Engineer: The target is the ribonuclease P protein component of Capnocytophaga canimorsus: MKTTDKAFGFPKSEKICSRKQIERLFTQGKKIQLFPLTLVYCSMNDFEQEVHFKVLMSVPKRNFKKAVHRNRIKRLMRENYRLQKQILEQIPDKYGFAFIFQGREMPDFKFVSERMKACFEKFIQEVS

The starting design is an 84-residue minibinder: SEDELDEILEELEEVADEEDWEKMFKLMVVLIMALIEIQDSEDEEEQEEYDNKLDVLIDFVDKNKKKMPKKLRKTMKLFIEFVE

Where do they meet?

Analyst: Binder helices 2 and 4 cover a target helix carrying R19, I22, E23, F26 and T27, while binder F82 reaches target strand residues including L56, S58 and I100. The binder's loop around D40, its helix 3 and its tail meet a basic region containing target K61, R62, R70, K74 and R78. All structures and binding outcomes here are computed, not measured.

Engineer: What does F to M at position 79 do in round 1?

Analyst: It is predicted to stabilize the complex and becomes the current lead. Both side chains rest on target F26 from helix 4, but binder I32 now touches that ring too, while binder D40 loses a backbone hydrogen bond. Flexible methionine may let its neighbors settle more closely.

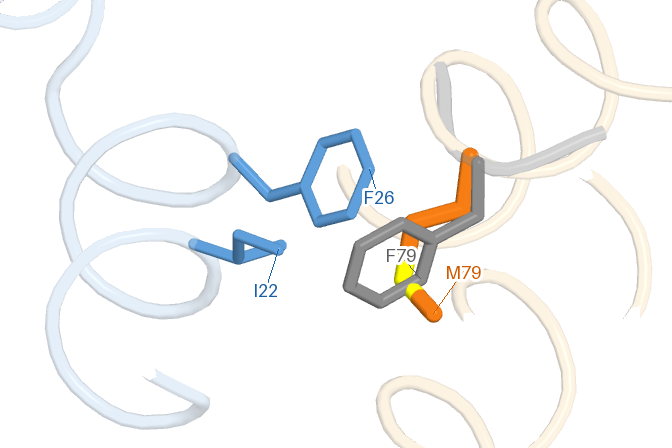
F to M at position 79 near target I22 and F26, with the old side chain gray, the new one orange and target residues blue. Throughout, dashed lines are the polar contacts of just the one model drawn; the text follows the consensus of the predictions, so the two can differ.

Engineer: Round 2 pairs M to T at position 79 with F to W at position 82.

Analyst: The predicted effect is strongly negative. Both keep their target partners, and tryptophan adds target F99, but binder T75 and L78 leave target F26. The larger ring or the short, polar threonine could be unsettling helix 4.

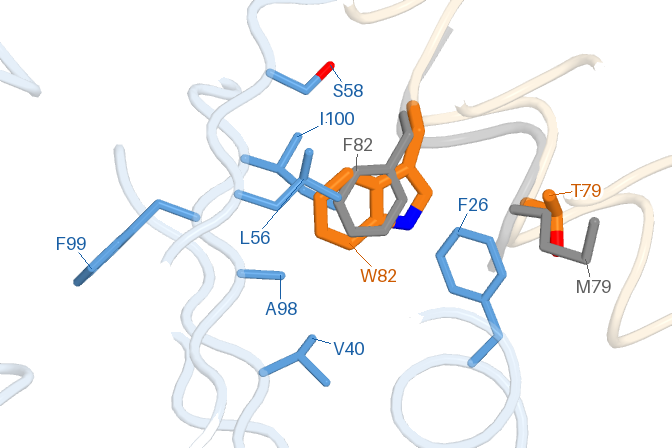
F to W at position 82 and M to T at position 79, with target F26, L56, S58, F99 and I100.

Engineer: And round 3, F to W at position 25 with E to D at position 42?

Analyst: That pair is computed to be very unfavorable. Tryptophan, on helix 2, adds a hydrogen bond to target E23, but the shorter loop aspartate loses target V68 and N71. Either substitution could be responsible.

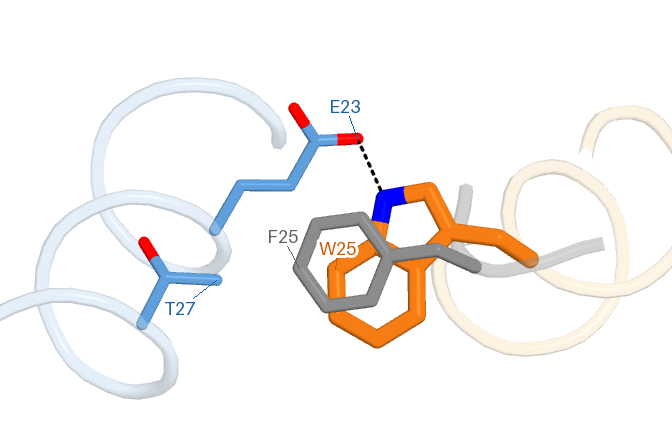
F to W at position 25, beside target E23 and T27.

Engineer: Round 4 is K to E at position 26.

Analyst: It is inferior to the current lead by the score. The lysine on helix 2 only grazes target R19 and E23, whereas glutamate forms a salt bridge with R19. That looks like a good charge match, so the contacts leave the result unexplained.

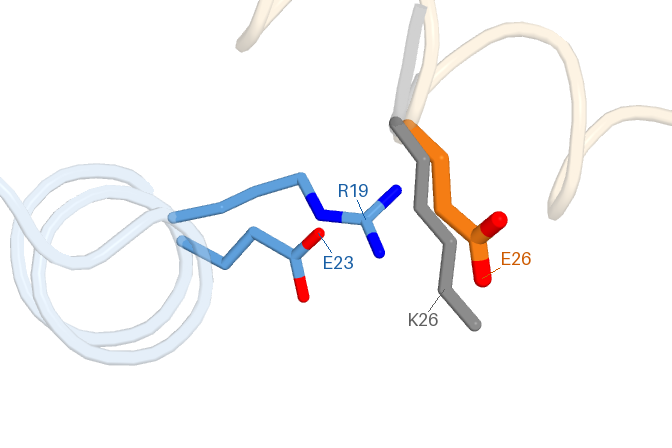
K to E at position 26, beside target R19 and E23.

Engineer: What about Q to G at position 39 in round 5?

Analyst: It is predicted to destabilize the complex. The loop glutamine hydrogen-bonds to target S58, V59, R70 and K74, while glycine holds no lasting contact. Removing the side chain probably leaves a gap and a floppier loop.

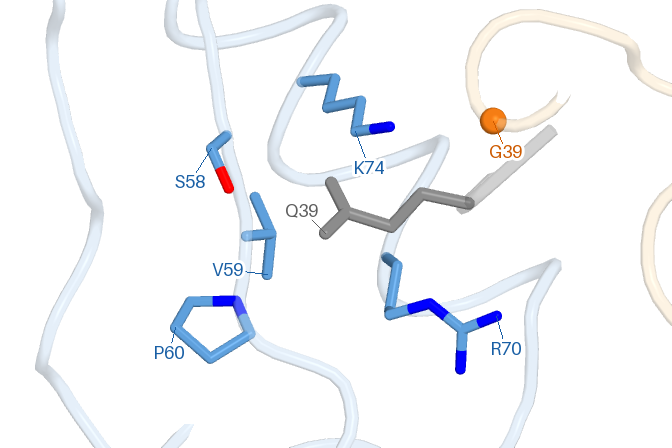
Q to G at position 39, with target S58, V59, R70 and K74.

Engineer: Round 6 combines I to A at position 32 and L to V at position 78.

Analyst: Together they are predicted to be very harmful. Alanine on helix 2 no longer reaches target F26, though valine on helix 4 still does. Shrinking both side chains plausibly thins the nonpolar cover around that ring.

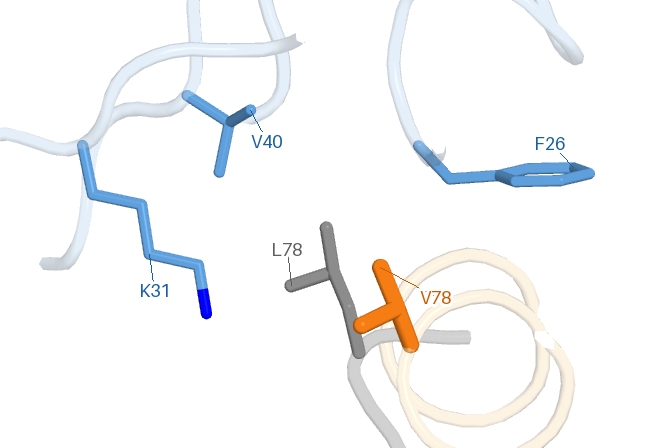
L to V at position 78, with target F26, K31 and V40.

Engineer: How does round 7 fare, with K to I at position 26 and Q to W at position 47?

Analyst: It is far inferior by the score. Isoleucine leans on target R19, but tryptophan on helix 3 gives up glutamine's hydrogen bond to target R70. Binder Q39 also loses its bonds to target S58 and K74, so weakened polar pairing may contribute.

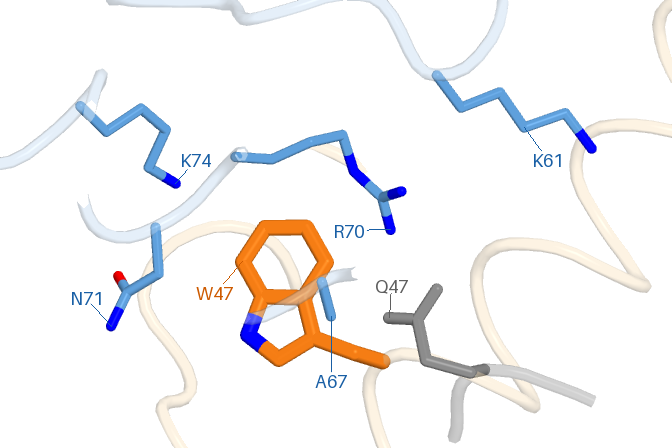
Q to W at position 47, with target K61, A67 and R70.

Engineer: Round 8 changes D to R at position 40.

Analyst: The complex is predicted to be greatly destabilized. This loop aspartate forms salt bridges with target K74 and R78. Arginine loses them and lies against target K15 and I16 instead, probably repelled by the basic patch.

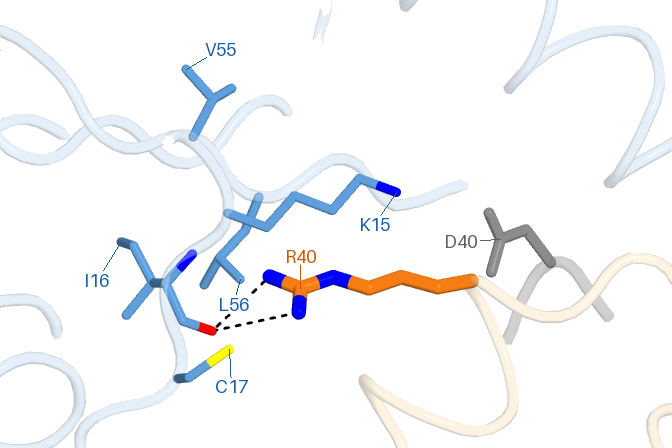
D to R at position 40 near target K15, I16 and C17, with the old binder laid onto the new pose.

Engineer: Round 9 brings S to G at position 1, F to L at position 25 and L to M at position 57.

Analyst: The set is computed to be favorable and becomes the current lead. Leucine keeps phenylalanine's contacts with target E23 and T27, and binder T75 now reaches T27 too. Binder positions 1 and 57 have no stable target contact before or after. Leucine may fit more neatly, but its share isn't isolated.

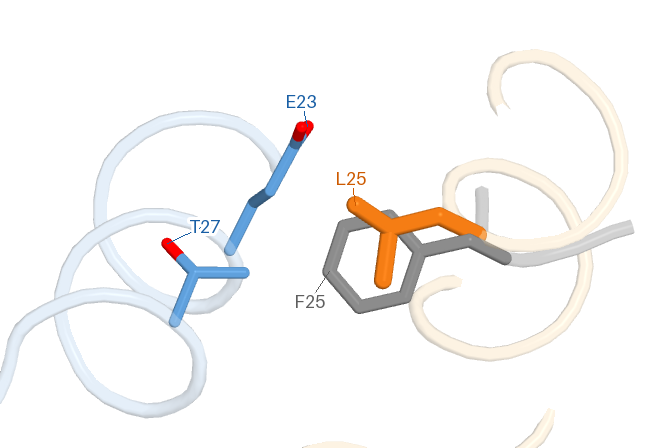
F to L at position 25, beside target E23 and T27.

Engineer: What happens with M to D at position 79 in round 10?

Analyst: The predicted effect is severely negative, and no reliable bound arrangement emerges. Methionine lies against target F26, where burying a charge would likely be costly.

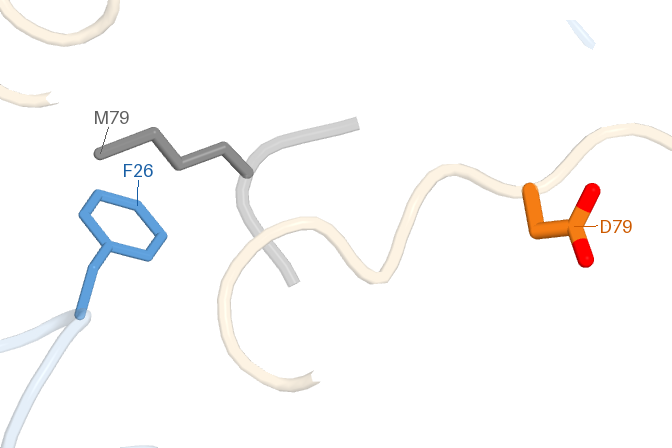
M to D at position 79 near target F26, with the variant laid onto the earlier design's pose.

Engineer: Round 11 has E to D at position 42, D to E at position 51 and L to M at position 78.

Analyst: The combination is predicted to be harmful. The acids keep their respective bonds to target N71 and K61, but position 51 on helix 3 stops packing against K61, and methionine retains target F26 while losing target V40. These conservative substitutions may together loosen the fit.

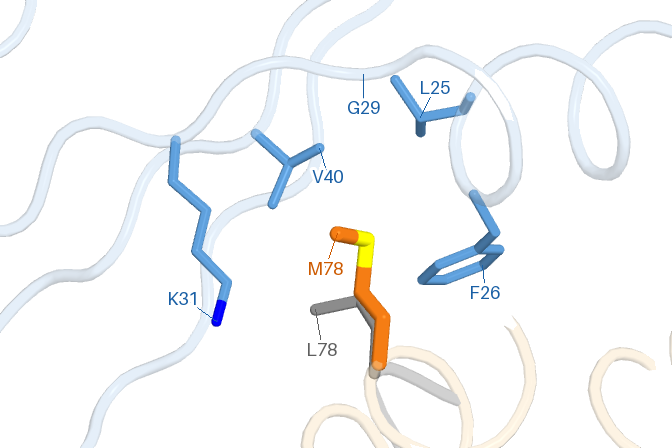
L to M at position 78, with target F26, K31 and V40.

Engineer: And round 12, with L to F at position 25, Q to K at position 39 and F to E at position 82?

Analyst: It is computed to be highly unfavorable, with no trustworthy placement of the binder. Glutamate replaces a ring nestled among target F26, L56, A98 and I100, while lysine replaces a partner of positively charged target K74. Either mismatch could be disruptive.

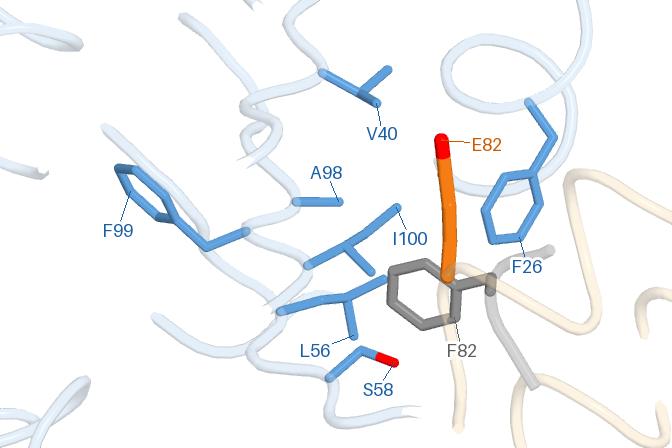
F to E at position 82, with target F26, L56, A98 and I100.

Engineer: Round 13 pairs I to M at position 32 with Q to M at position 39.

Analyst: This is superior by the score and becomes the current lead. Binder M32 reaches target F26, which isoleucine no longer touches steadily in the preceding lead. Binder M39 gives up glutamine's hydrogen bonds and only brushes target M57, S58, R70 and K74. Those bonds seem dispensable here, though neither substitution can be credited alone.

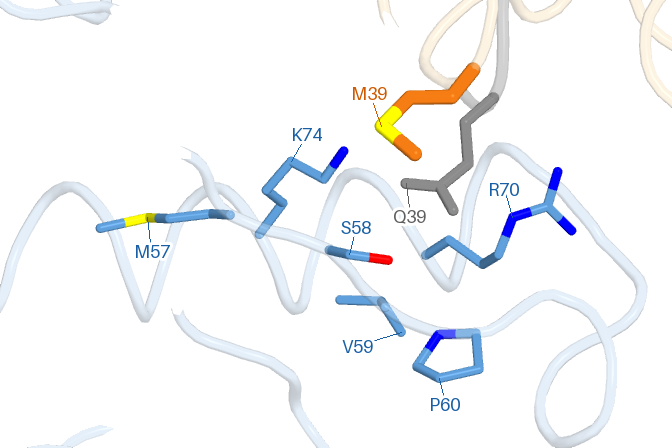
Q to M at position 39, with target M57, S58, R70 and K74.

Engineer: What does E to L at position 81 do in round 14?

Analyst: It is predicted to be harmless but about neutral, so the current lead stays. Leucine on helix 4 loses the salt bridge to target K31 and the hydrogen bond to target Q102, yet still packs against target I100. That packing may matter more than the charge.

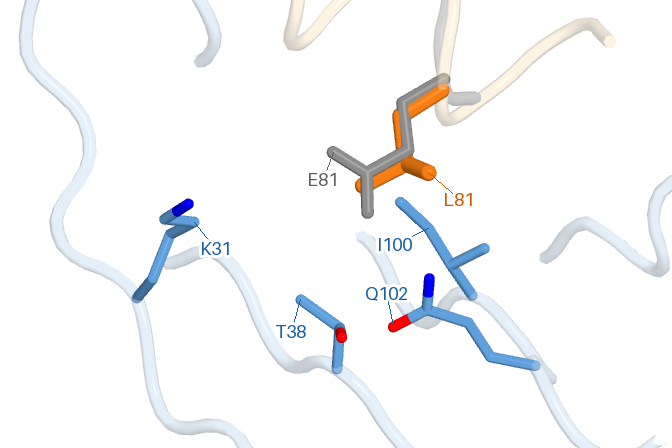
E to L at position 81, with target K31, I100 and Q102.

Engineer: Round 15 is L to H at position 25.

Analyst: It is predicted to destabilize the complex substantially. Histidine keeps leucine's contacts and adds a hydrogen bond to target T27, while binder Q47 loses its bonds to target K61 and R70. The new bond may not repay the cost of partly burying a polar ring.

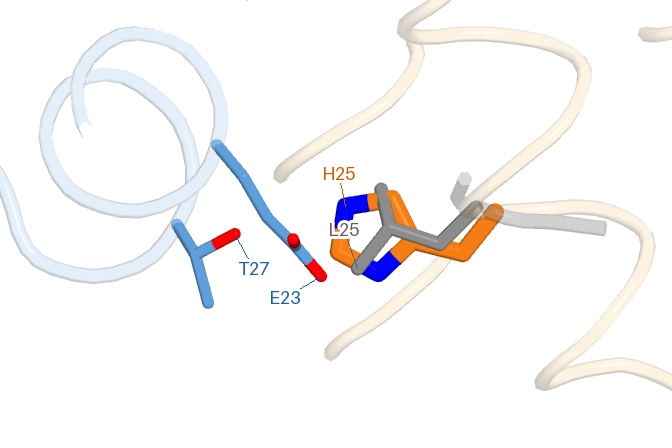
L to H at position 25, beside target E23 and T27.

Engineer: Round 16 combines M to A at position 32, E to L at position 42 and E to D at position 81.

Analyst: The predicted effect is heavily negative. The binder shifts, with alanine losing target F26 and leucine losing target V68 and N71. Aspartate trades target K31, I100 and Q102 for a salt bridge with target R62. Any of these losses could contribute.

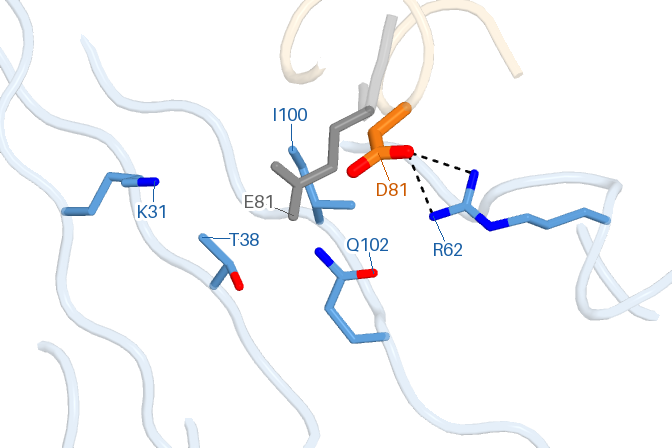
E to D at position 81, with target K31, R62, I100 and Q102.

Engineer: What about round 17, with L to F at position 25, D to M at position 51 and E to D at position 81?

Analyst: It scores as far inferior. Phenylalanine keeps target E23 and T27, but methionine touches target K61 without a salt bridge, and aspartate hardly reaches target I100. Binder D40 also loses target K74, so weaker charge pairing is a plausible cause.

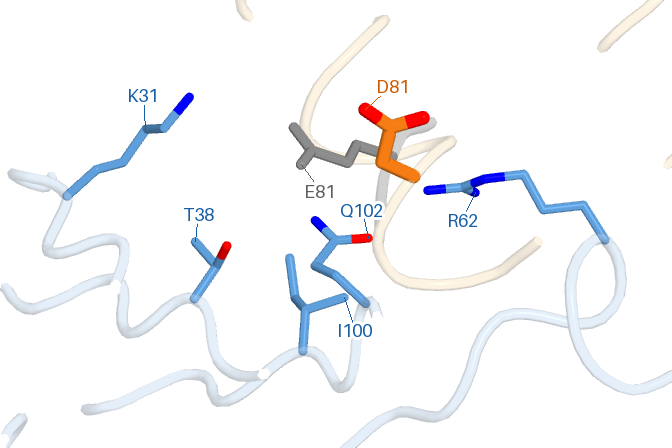
E to D at position 81, near target K31, R62 and I100.

Engineer: Round 18 makes V to I at position 29 and M to F at position 79.

Analyst: The pair is predicted to be very harmful. Isoleucine on helix 2 keeps target R19 and E23 but loses target I22, while phenylalanine still meets target F26. Extra bulk may crowd this area, consistent with round 1.

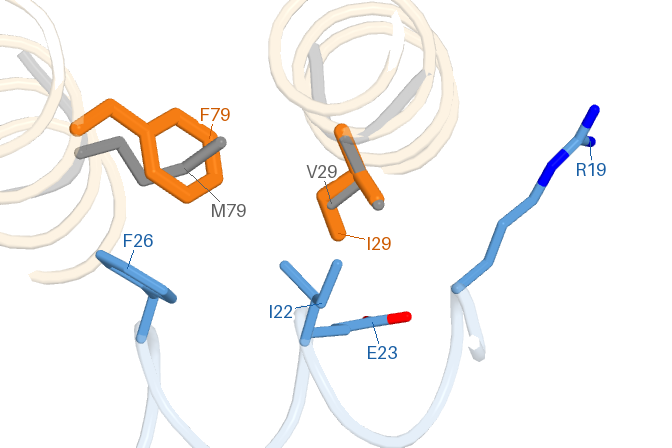
V to I at position 29 and M to F at position 79, with target R19, I22, E23 and F26.

Engineer: And S to P at position 41 in round 19?

Analyst: It is computed to be strongly unfavorable. Serine only skims target A67 and proline has no steady contact, but binder D40 loses its backbone bond to target N71 and binder E42 leaves target V68. Proline's rigid backbone probably distorts the loop between them.

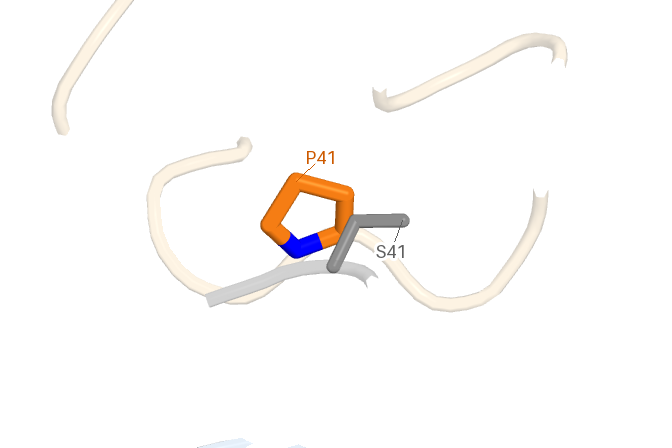
S to P at position 41, with no target residue close enough to be drawn.

Engineer: Which design is best overall?

Analyst: The round 13 design, which carries G1, L25, M32, M39, M57 and M79. It is far superior to the start by the score, with a confidently predicted interface: GEDELDEILEELEEVADEEDWEKMLKLMVVLMMALIEIMDSEDEEEQEEYDNKLDVMIDFVDKNKKKMPKKLRKTMKLMIEFVE

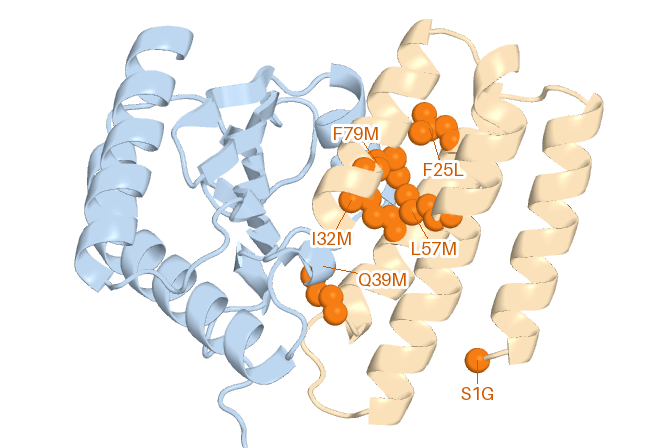
The whole final complex, with the target pale blue, the binder pale orange and side chains that differ from the start as orange spheres.

Engineer: So what does this target want from a binder?

Analyst: The predictions favor nonpolar side chains around target F26: binder M32, L78, M79 and F82, with F82 also reaching the strands. Along that target helix, they favor modest hydrophobic residues such as binder L25 and V29.

For the basic region, they favor aspartate at binder position 40, and the best design keeps binder E42, Q47, D51 and E84 as polar partners. Binder position 39 accepts glutamine or methionine, and position 81 glutamate or leucine.

They disfavor charge at binder position 79, arginine at 40, histidine at 25, glycine at 39 and proline at 41. An added salt bridge or hydrogen bond does not by itself ensure better predicted binding.